# Editing a nanobody against a prealbumin-like fold domain

The site on this target, a prealbumin-like fold domain-containing protein from Bacillaceae, posed a problem of mixed chemistry. Its strands and neighbouring loops placed negatively charged glutamates among valine, leucine and isoleucine side chains. A binder had to cover the nonpolar groups while accommodating the charges and the polar backbone beside them. Every structure and every conclusion about binding below came from computational prediction, and none was measured.

Target sequence: EKVTGQFEIVKVDAEDETKVLSDAEFEVYKDGKKVDTLRTDKTGKVISQKLEPGTYTLKETKAPQGYKLLKEEIEVVVEADKVVEVQIENAKEL

Starting nanobody (VHH) sequence: QVQLVESGGGLVQAGGSLRLSCAASGSISSIKIMGWYRQAPGKQRELVAAILTGGAIMYADSVKGRFTLSRDNAKNTVYLQMNSLKPEDTAVYYCNVKDSGEYWGQGTQVTVSS

Predicted starting complex, target first:
Amino acid sequence: EKVTGQFEIVKVDAEDETKVLSDAEFEVYKDGKKVDTLRTDKTGKVISQKLEPGTYTLKETKAPQGYKLLKEEIEVVVEADKVVEVQIENAKEL
Amino acid sequence: QVQLVESGGGLVQAGGSLRLSCAASGSISSIKIMGWYRQAPGKQRELVAAILTGGAIMYADSVKGRFTLSRDNAKNTVYLQMNSLKPEDTAVYYCNVKDSGEYWGQGTQVTVSS
């Protein structure tokens, strides 16, 4: 019997959290190995596949149009039978 | 109104470790983001690490693998464990809290000698 969890990315404007951002792309890593690529939808969200519990790293590889690429990496802990929310902000390009 | 109490800075030799802490108190309704920025002389303030809404942790590339951020929710306190310190880590480190407003600590000096 396999125990799994998920995370869900919620992408918003850094200055206005009510403004959701589509088309952000992320690579998902476990122990240095890429395990998925995710893209936010029209609602600014994307849910991960079912994953074994543990620590994953997210790297933004495509910023929403008009926004700066997030340089920082994000560490998310996936827990059994839970969907962990990850709210990520992008700053607009000048 | 939110009050931030920082501690743990100091002087350390390269390769050493320090642990910073920041306790938030006061009129805190719901902390969304809590973490650390740093500013070296002549440079702009930069993000070091932050715990985001939902509990995920963001790290600057320059500190990934060397620094670990953790939080004690019962005490509204974050800890930054800084290992394998380099002279380039020398800066004033500022605690940052976002809830309905944004709050900053006064800063604690970290100096890494070669």

Residues are numbered sequentially along each chain, not by an antibody scheme. In the starting model, the binder's second complementarity-determining region (CDR2) lay along a target strand, with backbone hydrogen bonds from Ile57 to target Glu75 and from Tyr59 to target Glu73. Binder Ala56 and Met58 covered nonpolar side chains, and framework Leu47 rested on target Glu72. Binder Lys32 and Lys64 formed salt bridges with target Glu17 and Glu73, respectively, while binder Asp61 sat near the like charge of Glu73.

In each round, one edit was made to the parent sequence, meaning the best design up to that point, and the variant was compared with it.

## 1. Proline in place of Tyr59

With proline in place of Tyr59 in CDR2, predicted binding was weaker. The tyrosine had lain against target Glu75 and shared a backbone hydrogen bond with Glu73, whereas the variant could not be placed reliably. Proline has no backbone NH to donate, so it probably disrupted a strand pairing on which this parent relied.

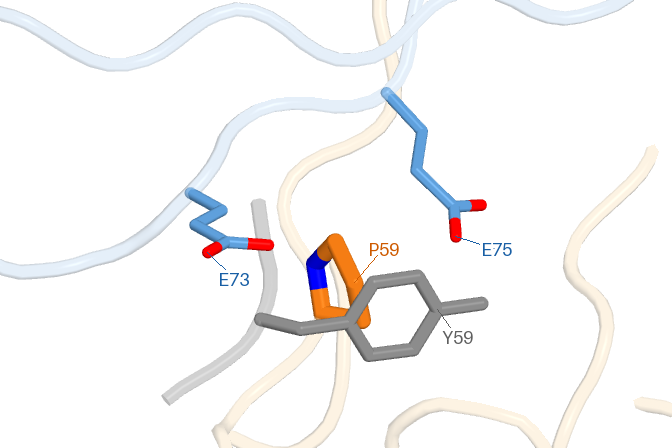
Proline in place of binder Tyr59 near target Glu73 and Glu75, with the old side chain gray, the new one orange and target residues blue. Here and below, any dashes link polar atoms that lie close in one sampled model; the text goes by what most predictions agree on, which may be fewer bonds.

## 2. Valine in place of Met58

Predicted binding by the variant with valine in place of Met58 trailed that of the parent sequence. This CDR2 methionine had stretched across target Leu70, Glu72 and Ile74, and no dependable complex emerged without it. Valine is also nonpolar, but it is short and branches close to the backbone, so it likely lacked the reach.

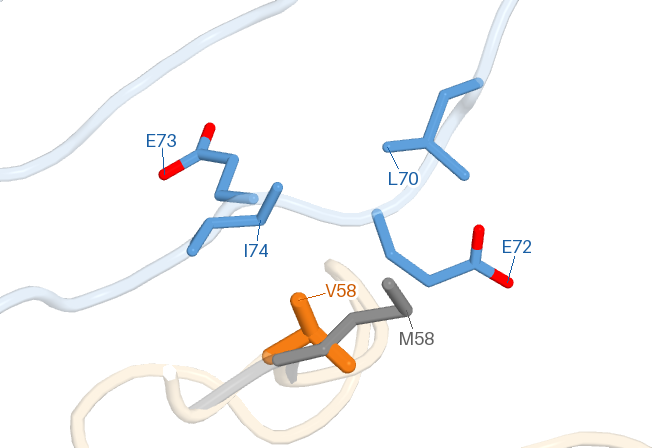
Valine in place of Met58, superposed on the parent's pose, with target Leu70, Glu72, Glu73 and Ile74.

## 3. Proline in place of Leu52

Modelling suggested that proline in place of Leu52 might render the binder less potent than the parent sequence. The CDR2 leucine had only grazed target Ile74 and Gln87, yet the variant's orientation was uncertain. So little contact hardly explained the loss, and the leucine may also have helped to shape its loop.

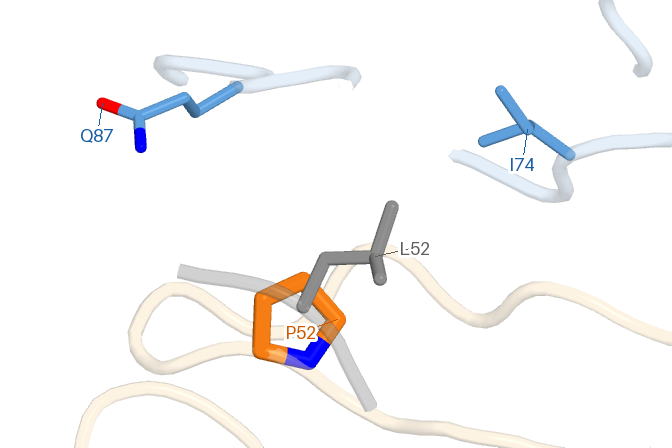
Proline in place of Leu52, overlaid on the parent's pose, with target Ile74 and Gln87.

## 4. Tryptophan in place of Ala56

Computed binding was weaker with tryptophan in place of Ala56. The methyl group of this CDR2 alanine had nestled against target Val76 and Val86, while the variant found no well-defined position. Although the surface was nonpolar, an indole ring was probably too bulky to fit between the chains.

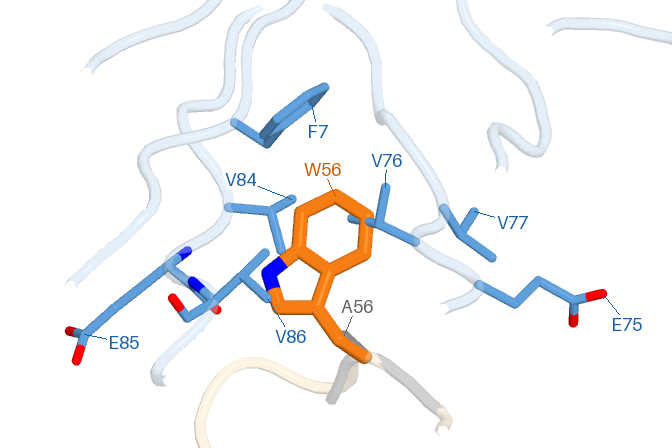
Tryptophan in place of Ala56, set on the parent's pose, with target residues including Phe7, Val76, Val84 and Val86.

## 5. Methionine in place of Leu52

The variant with methionine in place of Leu52 fell behind the parent sequence in predicted binding. The leucine's light contact with target Ile74 and Gln87 gave way to an unreliable model. Because methionine preserved both nonpolar character and a normal backbone, the branched shape of leucine itself seemed to matter.

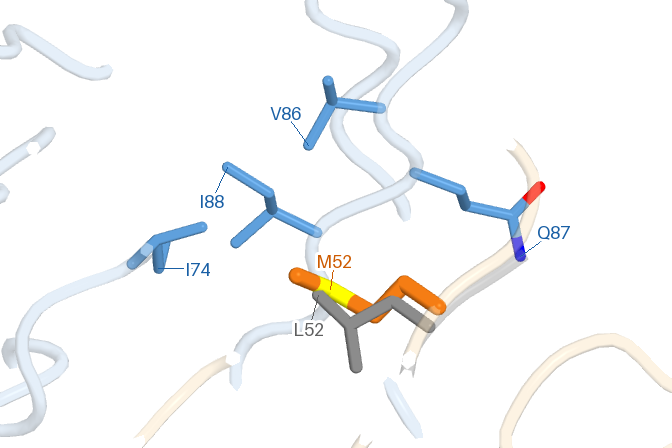
Methionine in place of Leu52, with target Ile74, Val86, Gln87 and Ile88.

## 6. Serine in place of Thr53

Serine in place of Thr53 was expected to leave the binder about as potent as the parent sequence. The CDR2 threonine had brushed target Glu85, Val86 and Gln87, and serine made no consistent contact. Threonine's extra methyl group apparently contributed little in this arrangement. The parent was retained.

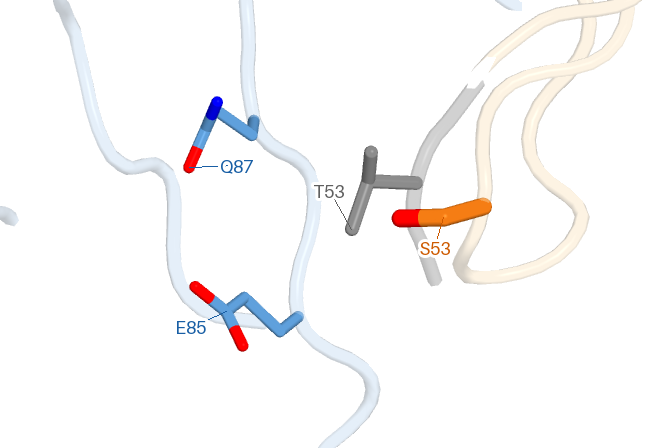
Serine in place of Thr53, with target Glu85 and Gln87.

## 7. Asparagine in place of Gly54

Binding was predicted to be weaker with asparagine in place of Gly54. This CDR2 glycine had been in marginal contact with target Val84 and Glu85, and the variant did not settle into a trustworthy pose. Glycine takes little room and permits backbone angles that strain most other residues, and either property could have mattered.

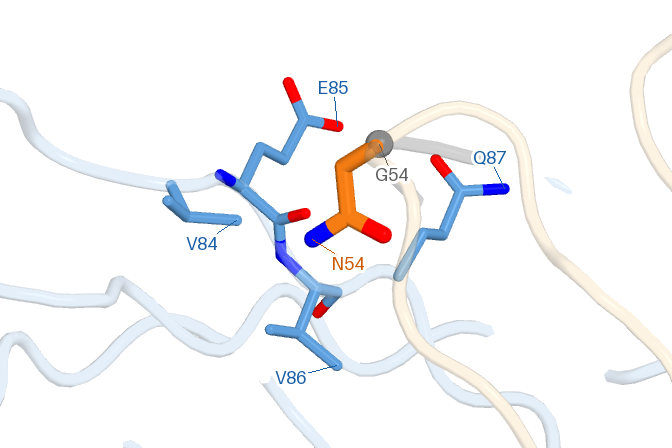
Asparagine in place of Gly54, superposed on the parent's pose, with target Val84, Glu85, Val86 and Gln87.

## 8. Glutamate in place of Met58

With glutamate in place of Met58, modelled binding trailed that of the parent sequence. Methionine had covered target Leu70, Glu72 and Ile74, but the variant's placement was unresolved. A carboxylate would have been costly to bury and repelled by the nearby target glutamates. Taken with the valine result, this suggested a need for both length and nonpolar character.

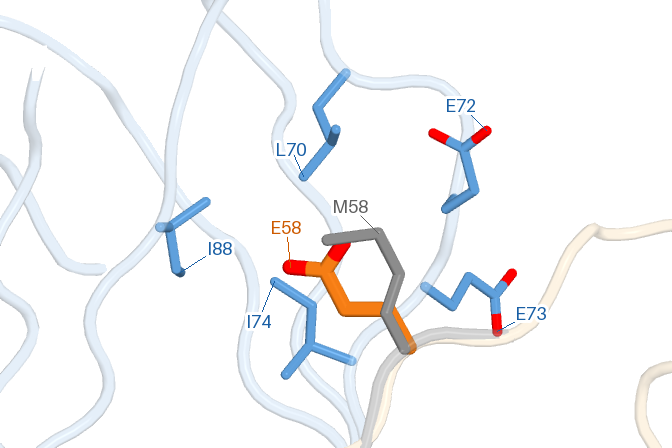
Glutamate in place of Met58, overlaid on the parent's pose, with target Leu70, Glu72, Glu73, Ile74 and Ile88.

## 9. Arginine in place of Ile33

Arginine in place of Ile33 was predicted to make the binder more potent than the parent sequence. The CDR1 isoleucine had scarcely reached target Glu89, whereas arginine formed a salt bridge with it. A long, positively charged side chain complemented the carboxylate, which plausibly accounted for the gain. This variant became the parent sequence.

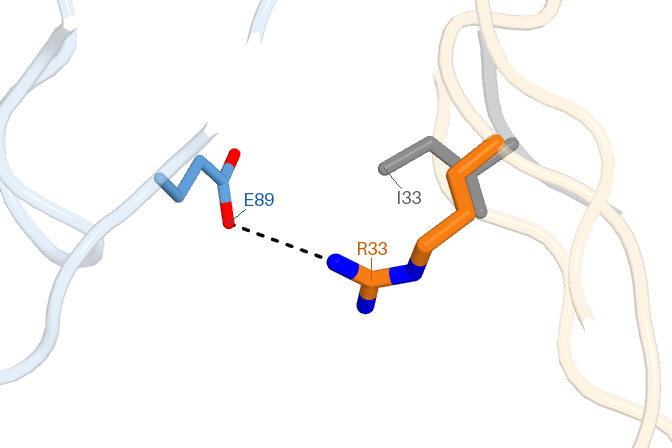
Arginine in place of Ile33, with target Glu89.

## 10. Proline in place of Tyr59

On the Arg33 parent, predicted binding was weaker with proline in place of Tyr59. The tyrosine had still held its backbone hydrogen bond to target Glu73 and its packing against Glu75. The variant adopted a different pose, in which proline had no persistent target contact. As in round 1, interrupted strand pairing was the likely cause.

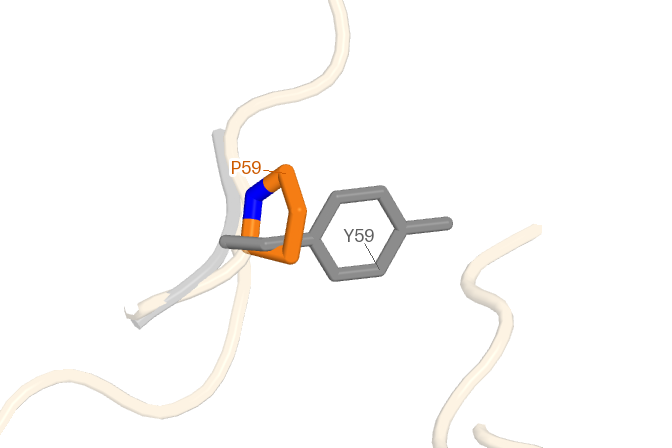
Proline in place of Tyr59, with the parent laid onto the variant's pose and no target residue near enough to draw.

## 11. Asparagine in place of Ile57

Computed binding by the variant with asparagine in place of Ile57 fell short of that of the parent sequence. The backbone hydrogen bond from this CDR2 position to target Glu75 survived, and binder Leu52 gained packing against target Ile74, so the contacts did not explain the decline. Asparagine favors strand conformations less than isoleucine does, which may have played a part.

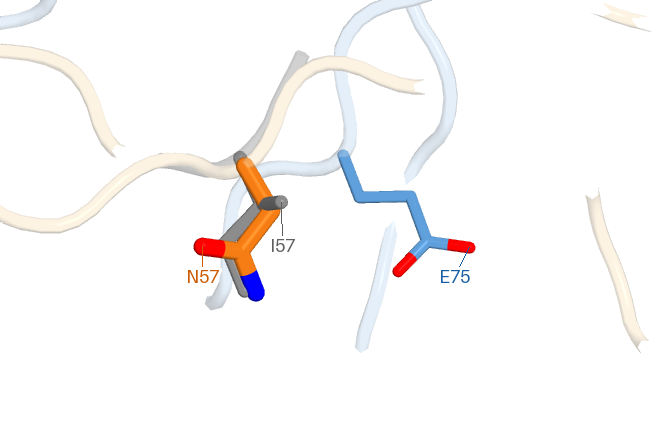
Asparagine in place of Ile57, with target Glu75.

## 12. Tyrosine in place of Gly54

Tyrosine in place of Gly54 was expected to render the binder far less potent than the parent sequence. Glycine had just skimmed target Val84 and Glu85, and the variant yielded no credible complex. The aromatic ring may have crowded the target strand or distorted the binder's turn.

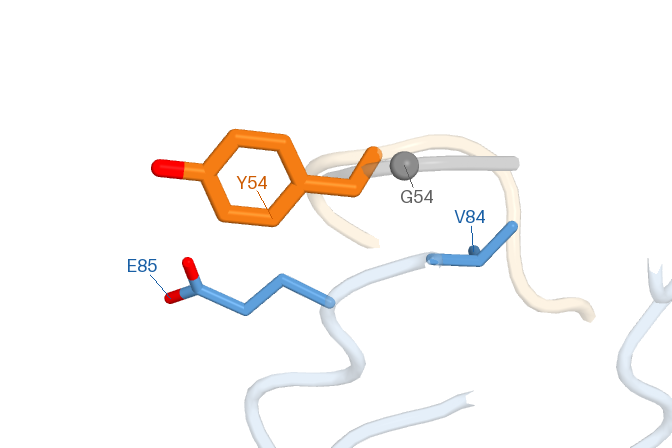
Tyrosine in place of Gly54, with target Val84 and Glu85.

## 13. Phenylalanine in place of Ile57

Modelled binding was stronger with phenylalanine in place of Ile57. The backbone hydrogen bond to target Glu75 remained, and the ring now also packed against that residue, presumably along the nonpolar stem of its side chain.

Contacts changed elsewhere too. Binder Thr53 gained hydrogen bonds to the backbone of target Glu85 and Gln87, and Lys98 in CDR3 came to rest on target Glu89. Binder Met58 lost contact with Leu70, while Tyr59 gave up both its hydrogen bond to Glu73 and its packing on Glu75. The benefit may therefore have come from this rearrangement as well as from the ring. Phe57 joined Arg33 in the parent sequence.

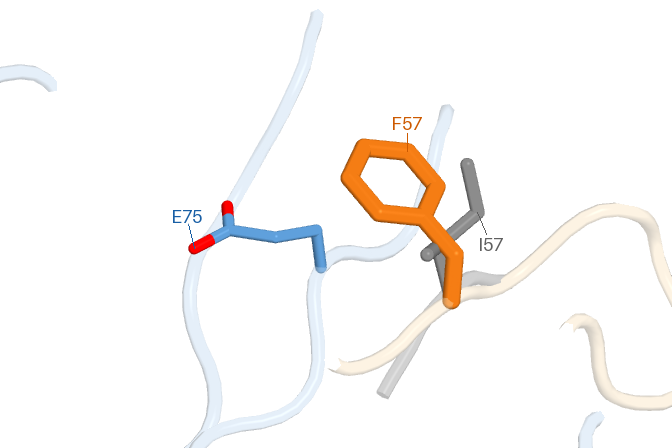
Phenylalanine in place of Ile57, with target Glu75.

## 14. Proline in place of Tyr59

On the parent carrying Arg33 and Phe57, predicted binding with proline in place of Tyr59 surpassed that of the parent sequence. Tyrosine had by then only grazed target Glu72, and proline lightly touched Glu72 and Glu73. Binder Met58 regained target Leu70, although Ala56 lost its packing on target Val76 and Lys98 its packing on Glu89.

Unlike in rounds 1 and 10, there was no backbone hydrogen bond here for proline to break. With that cost gone, its rigidity may have helped to position the neighbouring methionine. Pro59 was carried forward.

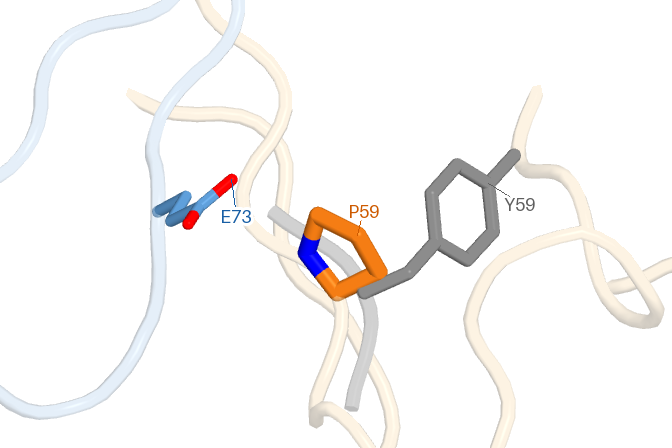
Proline in place of Tyr59, with target Glu73.

## 15. Alanine in place of Gly54

The calculations indicated that alanine in place of Gly54 might leave the binder much less potent than the parent sequence. Glycine had remained at the fringe of target Val84 and Glu85, and the variant could not be positioned with confidence. Since even a methyl group was poorly tolerated, this turn seemed to need glycine's conformational freedom or its lack of a side chain.

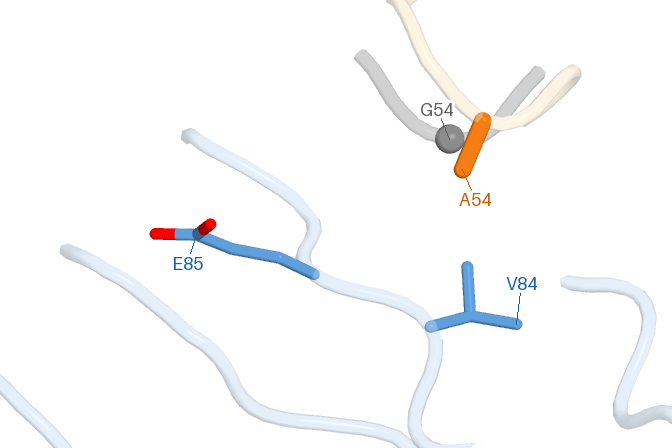
Alanine in place of Gly54, set on the parent's pose, with target Val84 and Glu85.

## 16. Threonine in place of Phe57

Predicted binding was far weaker with threonine in place of Phe57. Phenylalanine had both packed against target Glu75 and bonded to its backbone, whereas the variant had no reliable binding mode. Threonine suits strands well, so strand preference alone was evidently insufficient. Together with the asparagine result, this pointed to a need for a large nonpolar side chain.

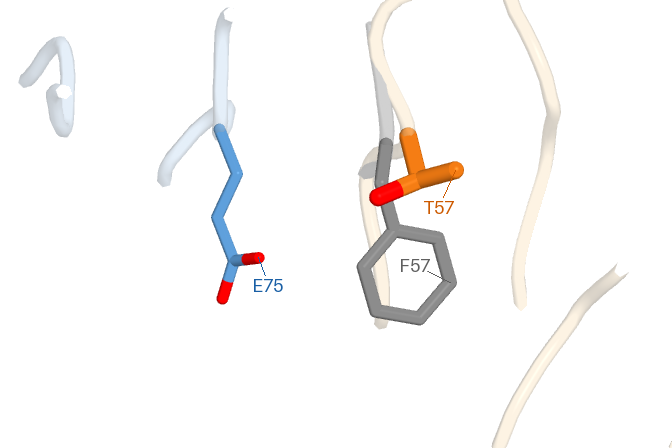
Threonine in place of Phe57, superposed on the parent's pose, with target Glu75.

## 17. Valine in place of Thr53

Modelled binding by the variant with valine in place of Thr53 lagged far behind that of the parent sequence. Valine kept the packing against target Gln87 but lost the hydrogen bonds to the backbone of Glu85 and Gln87. The two side chains have nearly the same shape, which implicated the missing hydroxyl. The tolerated serine of round 6 had kept that group, although it was tried before these bonds appeared.

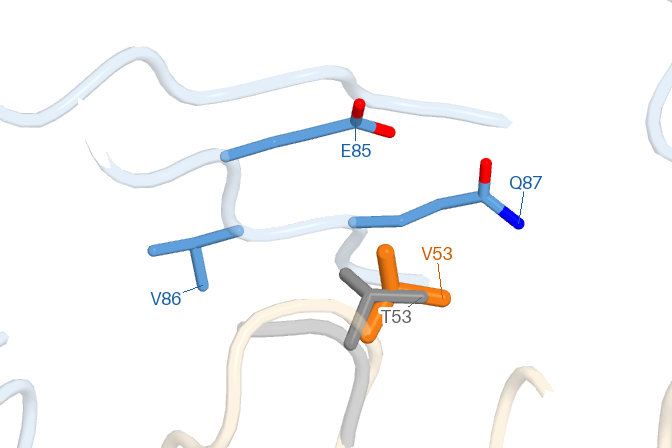
Valine in place of Thr53, with target Glu85, Val86 and Gln87.

## 18. Aspartate in place of Ser30

Aspartate in place of Ser30 was predicted to render the binder more potent than the parent sequence. Neither residue at this CDR1 position made lasting contact with the target, so the contacts offered no explanation. An indirect effect on loop conformation was possible. The edit was kept.

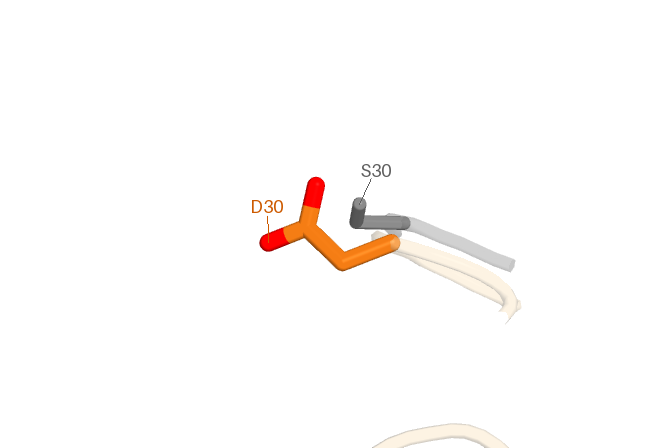
Aspartate in place of Ser30, with no target residue close enough to be shown.

## The resulting design

The best design combined Asp30, Arg33, Phe57 and Pro59. Its predicted binding was far stronger than that of the starting nanobody, and its interface was modelled with confidence.

Final nanobody sequence: QVQLVESGGGLVQAGGSLRLSCAASGSISDIKRMGWYRQAPGKQRELVAAILTGGAFMPADSVKGRFTLSRDNAKNTVYLQMNSLKPEDTAVYYCNVKDSGEYWGQGTQVTVSS

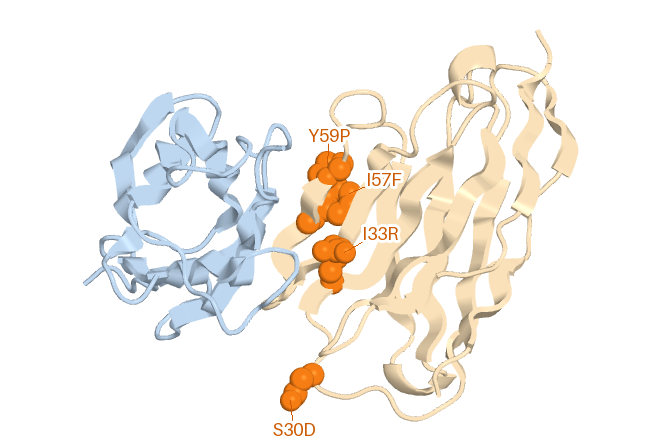
The whole final complex, with the target pale blue, the binder pale orange and the side chains that differ from the start as orange spheres.

## What the predictions favored at this site

The predictions favored an interface carried by CDR2, with each side chain fitted to its own patch. Binder position 57 did best with phenylalanine, which covered target Glu75 while keeping the backbone pairing. Position 58 favored long, nonpolar methionine over target Leu70, Glu72 and Ile74. Position 52 favored leucine against Ile74, and position 56 a small alanine against Val86. Position 53 appeared to need a hydroxyl for the backbone of target Glu85 and Gln87, and position 54 preferred glycine to every replacement tried.

Around this core, the models favored positive charge facing the target's glutamates. Binder Arg33 and Lys98 paired with Glu89, and Lys64 with Glu73. Lys98 also bonded to the backbone of target Ala14, and Leu47 rested on Glu72, although of these outer positions only 33 was varied. Asp30 helped for reasons the contacts did not reveal.

The predictions disfavored a side chain at binder position 54, great bulk at 56, small polar residues at 57, a short or acidic residue at 58, replacement of Leu52 and loss of the hydroxyl at 53. They favored proline at 59 only after that position had stopped pairing with the target's backbone.